# Reshaping an antibody against ferrous iron transport protein A

The target was ferrous iron transport protein A from a Bacillota bacterium: MLPLLKKPAGSVAVIAEIATCDRTVIRKMSSLGIVPGVSVTVLRHSPAVLLQSGHTKIALDRNLAGLVYVK

The starting antibody Fv, numbered sequentially along each chain, was: VH: QVQLVESGGGVVQPGGSLRLSCAASGFTFSDYKMHWVRQVPGKGLEWVAIIFDGGDVKYYADSVQGRFTISRDNSKKTLFLRMNSLRAEDTAVYYCAKSSDGRFALDYWGQGTLVTVSS VL: DIQMTQSPSTLSASVGDRVTITCRASQGIRNYLAWYQQKPGKAPKLLIYKASNLESGVPSRFSGSGSGTEFTLTITSLQPEDFATYYCQQGPPKYTFGQGTKVEIK

This is the structural model for those sequences.
């Protein structure tokens, strides 16, 4: 299990874990489609992390992206 | 073998400043999150701060937020804690600790450096 | 912040005893719980991570259990080297330690 922030741009990863117990953050991530089992492509890392899931692009600030672990 | 060696502790007056350093060796420093944890002699552990491997993502305990700054220099394999507006309650041994990536635990600790804040 | 409360604060035990230490979180923390051992004058040593996983090199007499808000550390046959202070820790993204449990010789 690796941090999402360590995955290079262009790589595909499957979300394994959202490393927080803050229910508001978990709900926000879920509403964006960022949940365990979802496949994402990392498009860029700065100024924010941009992910693609299917046809949807999702922007995470780096603090939120830092909570995401992948497999 | 992982080694973490803290330095920069000493005696300082209330309201003063101090900068702690932690020299790391025996692992790829730039791959791991790093922590500061403190302990008043004879008392329990208190987590202080974490910095992510990239150096831009940081979290602080409420007790030090706005007064302490965690930073790192990956090229020099060194972790830092700059402490401003020091108070008597900041008196403690300060430990540097390595994060256990994906395990959410602190697997290696330094020996600690003593900070004493007294008038 | 999440508060971690350990019980008991001090525990007297004999070599060979089964020892149980409890840690409670002020809110659910899933299995994001670690246990540490600390001897006087030394840094803490990681024992258990993610509630129940034994760190490499830690004797099998140590075990952890629990999830959510209540967690236990168990030593099944206390050895002379196990007289120490034990801490639980929650996190990420911020981290909090329990106040500690001192295990003393009876």
């Amino acid at each position: 299990m690796l941090p999402l922030l360590k995955k290079p741009a262009g790589s595909v990863a499957v979300i394994a874990e959202i490393a927080t117990c803050d229910r508001t953050v978990i709900r926000k991530m879920s509403s964006l489609g960022i949940v365990p089992g979802v496949s994402v492509t990392v498009l860029r890392h700065s100024p924010a992390v941009l992910l693609q899931s299917g046809h949807t692009k999702i922007a995470l600030d780096r603090n939120l992206a830092g909570l995401v672990y992948v497999k | 073998q992982v080694q973490l060696v803290e330095s920069g502790g000493g005696v300082v007056q209330p309201g003063g400043s101090l900068r702690l350093s932690c020299a790391a060796s025996g692992f790829t420093f730039s791959d791991y999150k790093m922590h500061w944890v403190r302990q008043v002699p004879g008392k329990g552990l208190e987590w202080v701060a974490i910095i992510f491997d990239g150096g831009d993502v940081k979290y602080y305990a409420d007790s030090v937020q706005g007064r302490f700054t965690i930073s790192r220099d990956n090229s020099k394999k060194t972790l830092f804690l700059r402490m401003n507006s020091l108070r008597a309650e900041d008196t403690a041994v300060y430990y540097c600790a390595k994060s256990s990536d994906g395990r959410f635990a602190l697997d290696y600790w330094g020996q600690g450096t003593l900070v004493t804040v007294s008038s | 912040d999440i508060q971690m409360t350990q019980s008991p604060s001090t525990l007297s035990a004999s070599v060979g005893d089964r020892v149980t230490i409890t840690c409670r979180a002020s809110q659910g923390i899933r299995n994001y719980l670690a246990w540490y051992q600390q001897k006087p004058g030394k840094a803490p040593k990681l024992l258990i991570y993610k509630a129940s996983n034994l760190e490499s090199g830690v004797p099998s007499r140590f075990s952890g259990s629990g999830s959510g808000t209540e967690f236990t550390l168990t030593i099944t046959s206390l050895q002379p080297e196990d007289f120490a202070t034990y801490y639980c820790q929650q996190g990420p993204p911020k981290y909090t330690f329990g106040q500690g449990t001192k295990v003393e010789i009876k």

Every structure and binding effect described here was computed, not measured.

## The VL loops and their VH neighbors

The first mutant changed VL tyrosine 32 to arginine. The tyrosine lay against target Glu17, Ala19, Thr20 and Cys21, hydrogen bonding to Glu17 and the Ile18 backbone. In a word, the prediction was neutral, so the starting design stayed.

Arginine formed a salt bridge with target Glu17 and a hydrogen bond to the Thr20 backbone, but the bonds to Ile18 disappeared, as did VL Lys50's bridge to Glu17. Gains and losses apparently canceled.

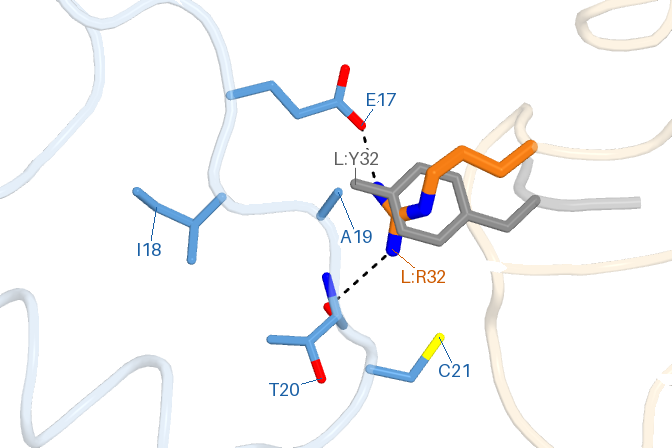
VL tyrosine 32 (gray) to arginine (orange), with target Glu17 through Cys21 in blue. Only one of the repeated predictions is pictured each time, with dashes for its possible hydrogen bonds; some don't hold up in repeat predictions, and the text doesn't count them.

Next, VL isoleucine 29, which rested on target Cys21, became phenylalanine. The modeling suggested a less potent binder than the best design so far. The ring also reached target Ile26, but the salt bridges from VL Lys50 to target Glu17 and VH Asp31 to target Lys6 broke, with VH Asp101 taking over the latter. The added bulk may have shifted the interface.

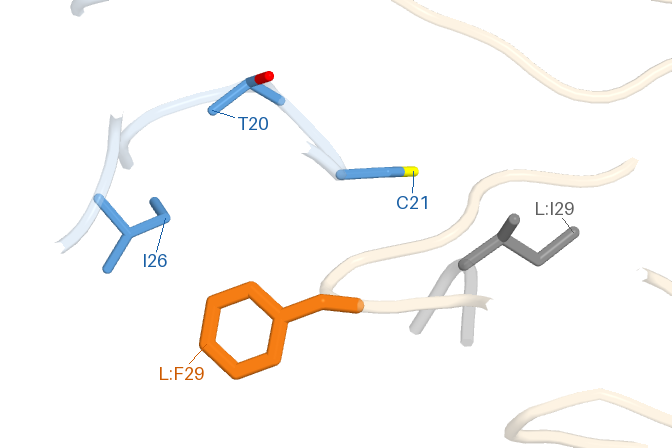
VL isoleucine 29 to phenylalanine, beside target Thr20, Cys21 and Ile26.

VH tyrosine 59 to aspartate came with VL proline 93 to isoleucine. The tyrosine grazed target Asn63 and Leu67, while the proline sat against Thr20 and Leu67. The pair sharply reduced predicted affinity. No reliable bound structure emerged to show which substitution was responsible.

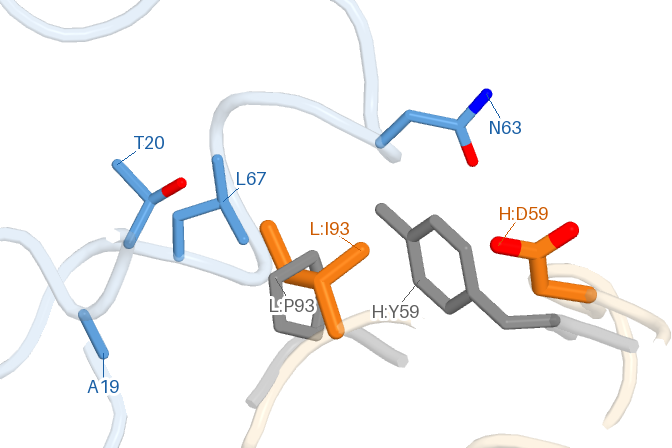
VL proline 93 to isoleucine and VH tyrosine 59 to aspartate, near target Thr20, Asn63 and Leu67.

Another mutant combined VH aspartate 31 to alanine with VH aspartate 101 to glutamate. The former held target Lys6 through a salt bridge and a backbone hydrogen bond, and the latter skimmed Pro3, Lys6 and Tyr69. By the calculations, this probably made no difference to binding, and it was not kept. Alanine retained the backbone bond, while glutamate leaned on target Pro3. The lost bridge was either dispensable or compensated for.

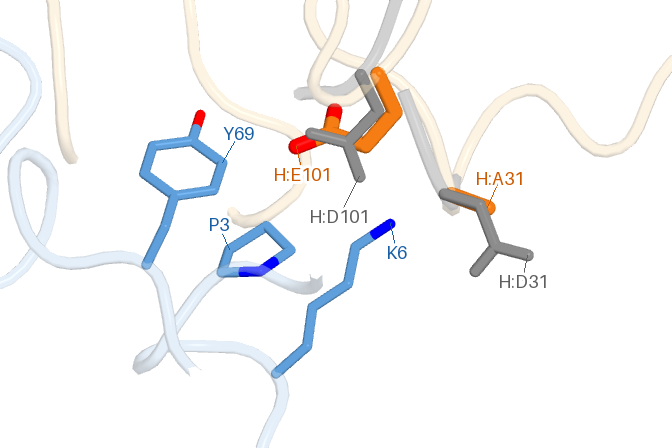
VH aspartate 101 to glutamate and aspartate 31 to alanine, with target Pro3, Lys6 and Tyr69.

## Around target Glu17 and Ala19

VH phenylalanine 104, which covered target Glu17, Ala19 and Tyr69, was changed to glutamate. My one-word summary of the prediction was worse. Glutamate only brushed target Ala19 and Tyr69, and VL Pro93 came off target Leu67. Losing the ring and placing a negative charge near the target's own glutamate likely both hurt.

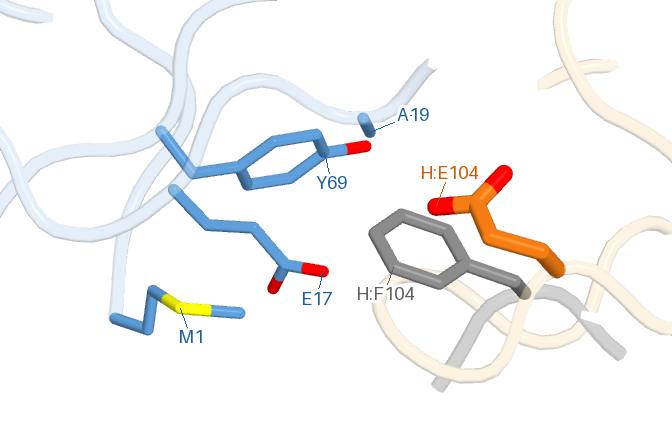
VH phenylalanine 104 to glutamate, facing target Glu17, Ala19 and Tyr69.

VL tyrosine 32 to lysine revisited the ring spanning target Glu17 through Cys21. This was expected to leave the binder less potent. Like arginine, lysine bridged to target Glu17 at the expense of VL Lys50, but it made no hydrogen bond to the target backbone. That missing bond may explain why the two positive side chains fared differently.

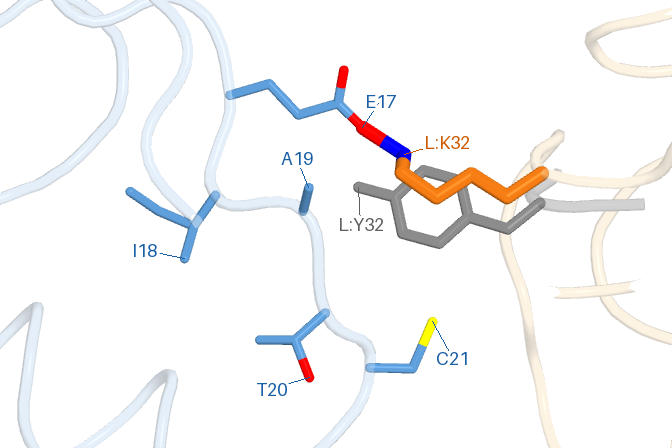
VL tyrosine 32 to lysine, alongside target Glu17 through Cys21.

VL lysine 50 to alanine was paired with VL proline 92 to aspartate. The lysine bridged to target Glu17, and the proline rested on Ala19. The change was computed to reduce affinity. Aspartate hydrogen bonded to target Thr20 and the Cys21 backbone, but alanine found no lasting partner, and VL Tyr32 lost its packing on target Thr20 and Cys21. The new bonds seemingly could not repay those losses.

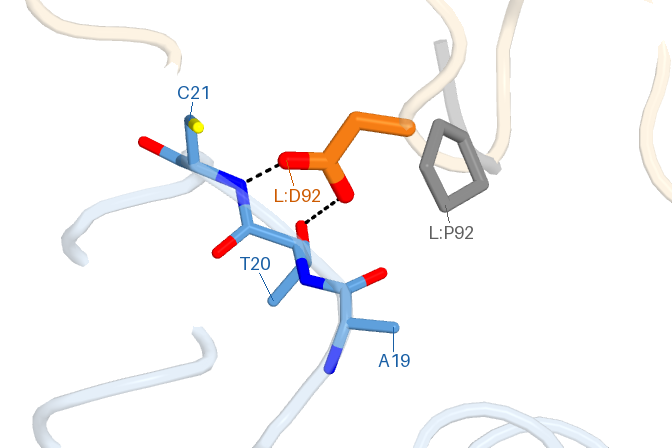
VL proline 92 to aspartate, with target Ala19, Thr20 and Cys21.

Then came VH phenylalanine 104 to leucine with VL proline 93 to tyrosine, replacing the ring over target Glu17, Ala19 and Tyr69 and the proline against Thr20 and Leu67. According to the prediction, this probably impaired binding severely. The complex could not be modeled with confidence, leaving the cause open.

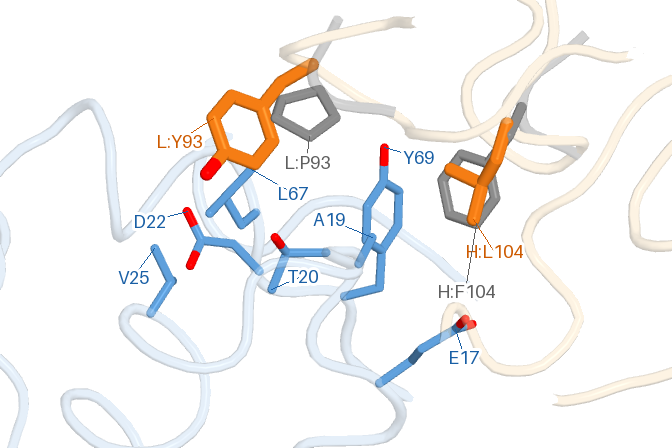
VH phenylalanine 104 to leucine and VL proline 93 to tyrosine, near target Glu17, Thr20, Leu67 and Tyr69.

VH phenylalanine 104 to tryptophan altered only the residue over target Glu17, Ala19 and Tyr69. In a word, the computed result was better, and this became the best design so far. Tryptophan preserved that packing and added a hydrogen bond to target Glu17, while VH Asp101 settled against target Tyr69. Indole plausibly suited the spot because it offers both a broad aromatic face and an NH for a nearby carboxylate.

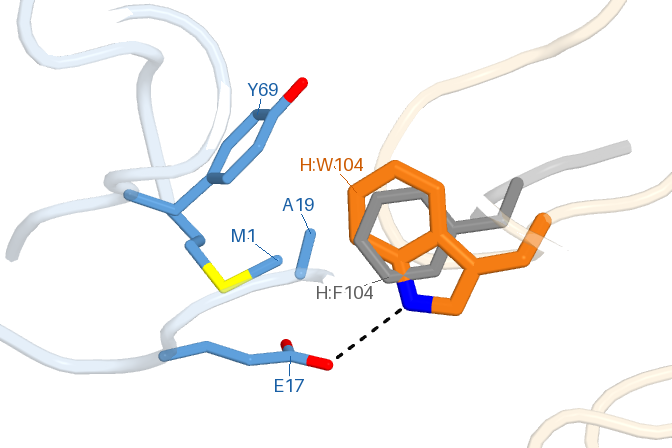
VH phenylalanine 104 to tryptophan, facing target Glu17, Ala19 and Tyr69.

## The rim and the second VH loop

On that background, VH serine 30 to asparagine was combined with VL glutamine 27 to tryptophan. The serine just reached target Lys6, and the glutamine grazed Cys21 and Arg23. The modeling suggested a more potent binder, and both substitutions were carried forward. The new residues made the same faint contacts, which left the gain unexplained.

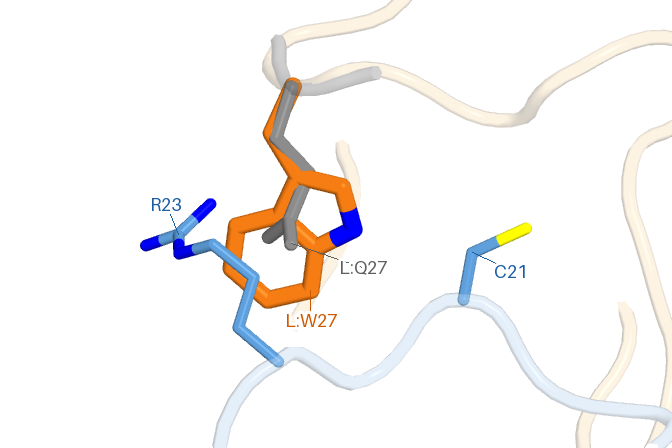
VL glutamine 27 to tryptophan, beside target Cys21 and Arg23.

The next mutant changed VH phenylalanine 52 to histidine and VH valine 57 to leucine. The phenylalanine lay on target Gly66, the valine on Arg62 and Asn63. The pair enhanced predicted affinity and joined the best design so far.

Both new side chains touched the target only lightly, and some VH hydrogen bonds to target Asn63 and Tyr69 disappeared. However, VH Asn30 gained a backbone hydrogen bond to target Lys6, VH Asp53 packed against that lysine, and VH Lys33 against target Tyr69. The benefit may have come from neighboring residues resettling.

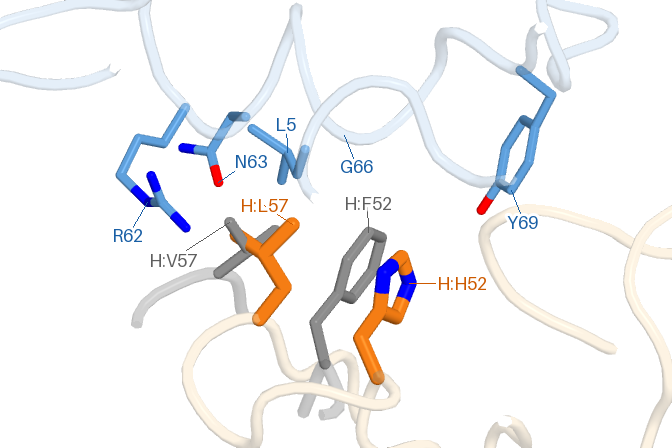
VH valine 57 to leucine and phenylalanine 52 to histidine, near target Arg62, Asn63, Gly66 and Tyr69.

VH histidine 52 to methionine then accompanied VH tryptophan 104 to arginine. The histidine skimmed target Gly66 and Tyr69, while the tryptophan engaged Glu17, Ala19 and Tyr69. Binding was predicted to suffer greatly. There was no dependable structure to inspect, though losing the aromatic face was a plausible cause.

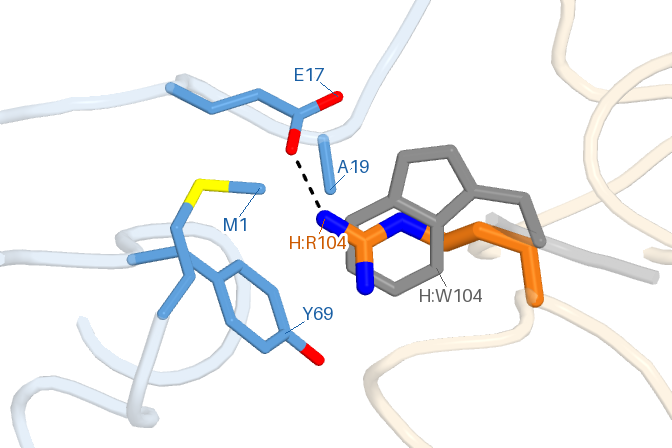
VH tryptophan 104 to arginine, with target Glu17, Ala19 and Tyr69.

## Along the target helix from Arg62 to Leu67

VL proline 93, tucked against target Thr20 and Leu67, was changed to tryptophan. Put briefly, the prediction was far worse. Tryptophan kept both contacts and added target Asp22 and Val25, so lost contact was not the explanation. Proline's compact, rigid ring may have maintained the loop's shape, which would also fit the earlier isoleucine and tyrosine mutants.

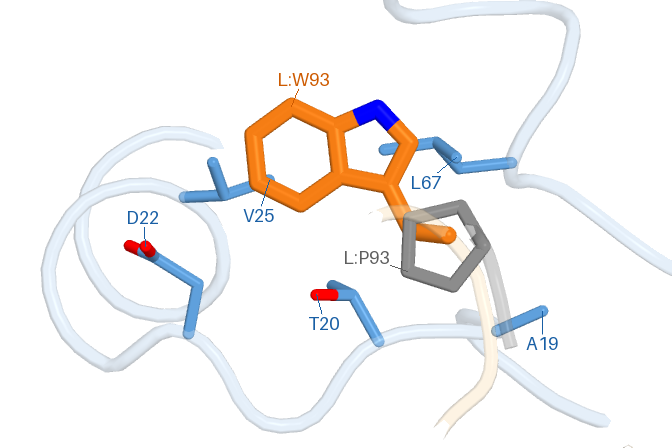
VL proline 93 to tryptophan, among target Thr20, Asp22, Val25 and Leu67.

VH leucine 57 to arginine was tried with VL glycine 28 to asparagine. The leucine brushed target Leu5, Arg62, Asn63 and Gly66, and the glycine grazed Cys21. The calculations pointed to a much less potent binder. Arginine lay against target Gly66, asparagine stayed peripheral, and VH Asn30 lost its bond to target Lys6. Repulsion from target Arg62 or the loss of glycine's flexibility could have contributed.

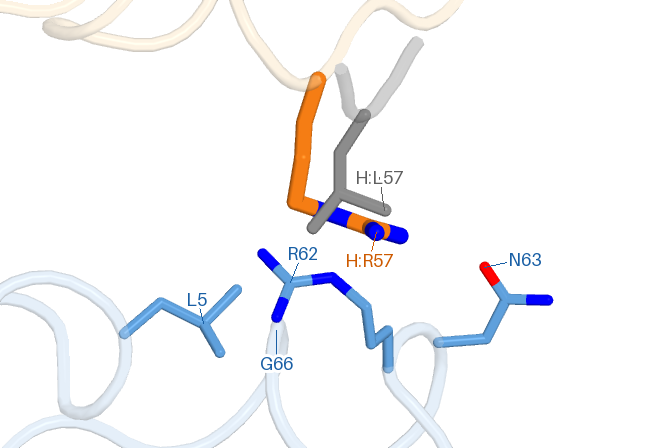
VH leucine 57 to arginine, near target Leu5, Arg62, Asn63 and Gly66.

VH asparagine 30 to histidine and VH leucine 57 to tryptophan replaced the residue bonded to target Lys6 and the one loosely facing Leu5, Arg62, Asn63 and Gly66. This change strongly reduced computed affinity. Tryptophan pressed more closely on those same neighbors, but the backbone bond to target Lys6 vanished again. As with arginine, a large residue at VH 57 may have disturbed the fit nearby, although neither was tested alone.

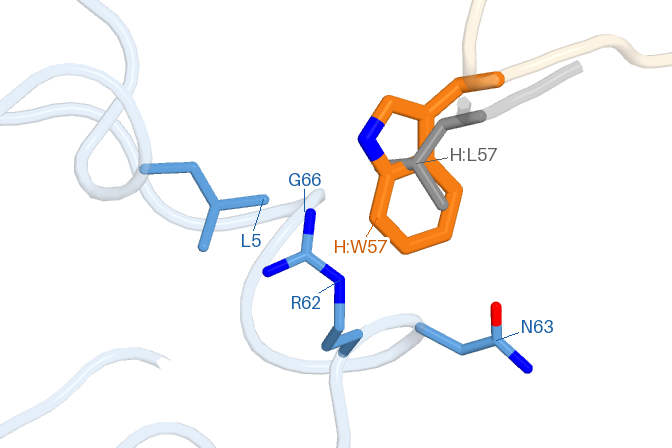
VH leucine 57 to tryptophan, beside target Leu5, Arg62, Asn63 and Gly66.

## The target loop at Ala19 and Thr20

VL tyrosine 32 to phenylalanine came with VL proline 92 to alanine. Both original residues touched target Ala19, and the tyrosine also met Thr20 and hydrogen bonded to Glu17 and the Ile18 backbone. Judging by the prediction, the pair probably impaired binding badly. No trustworthy complex emerged. Phenylalanine lacks tyrosine's hydrogen-bonding hydroxyl, but losing the proline may also have mattered.

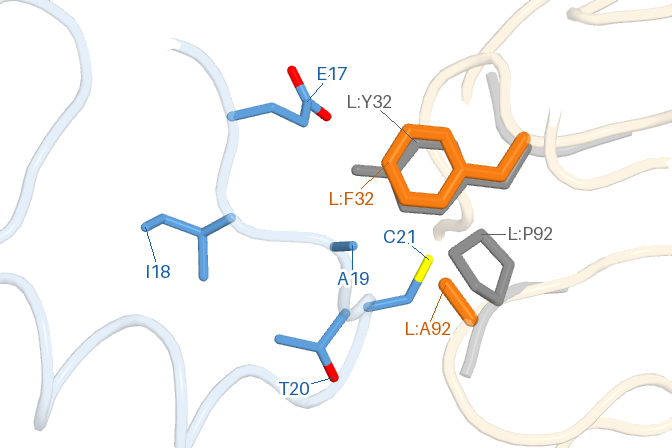
VL tyrosine 32 to phenylalanine and proline 92 to alanine, with target Glu17 through Cys21.

VH aspartate 53 to asparagine was paired with VL proline 93 to arginine. The aspartate formed a salt bridge with target Lys6, and the proline sat on Thr20 and Leu67. The computed verdict, in short, was far worse. The binding geometry was too uncertain to interpret, but the result echoed every other mutant lacking VL Pro93.

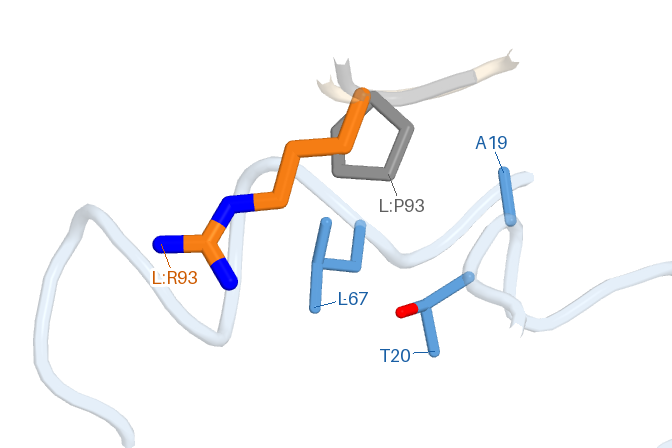
VL proline 93 to arginine, near target Ala19, Thr20 and Leu67.

## What this target wants from a binder

The best design overall was: VH: QVQLVESGGGVVQPGGSLRLSCAASGFTFNDYKMHWVRQVPGKGLEWVAIIHDGGDLKYYADSVQGRFTISRDNSKKTLFLRMNSLRAEDTAVYYCAKSSDGRWALDYWGQGTLVTVSS VL: DIQMTQSPSTLSASVGDRVTITCRASWGIRNYLAWYQQKPGKAPKLLIYKASNLESGVPSRFSGSGSGTEFTLTITSLQPEDFATYYCQQGPPKYTFGQGTKVEIK

It carried VH Asn30, His52, Leu57 and Trp104, plus VL Trp27. Its interface was modeled with confidence, and it was predicted to bind far better than the starting antibody.

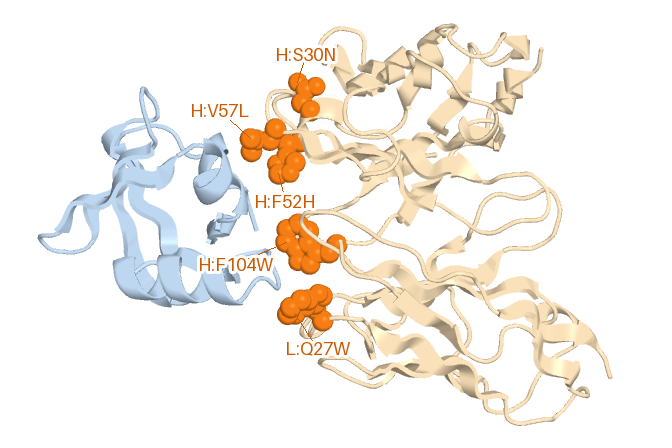
The final complex, with the target pale blue, the binder pale orange and the substituted side chains as orange spheres.

The predictions favored aromatic hydrogen-bond donors around target Glu17 and Ala19: tryptophan at VH 104 and tyrosine at VL 32, where arginine was tolerated. VL Lys50 supplied a complementary charge, and VL Ile29, Pro92 and Pro93 provided compact packing along the target's Ala19 to Cys21 loop. Elsewhere, the favored design met target Lys6 with VH Asp31, Asp53 and the VH Asn30 backbone, and target Arg62 with VH Asp56. Histidine at VH 52 and leucine at VH 57 were supported only as a pair, as were VH Asn30 and VL Trp27.

The predictions argued against replacing VL Pro93, giving up the aromatic ring at VH 104, or placing phenylalanine at VL 29 or lysine at VL 32. More tentatively, they disfavored arginine or tryptophan at VH 57. Extra contact alone was a poor guide, and the clearest gain came from keeping existing packing while adding a well-placed hydrogen bond.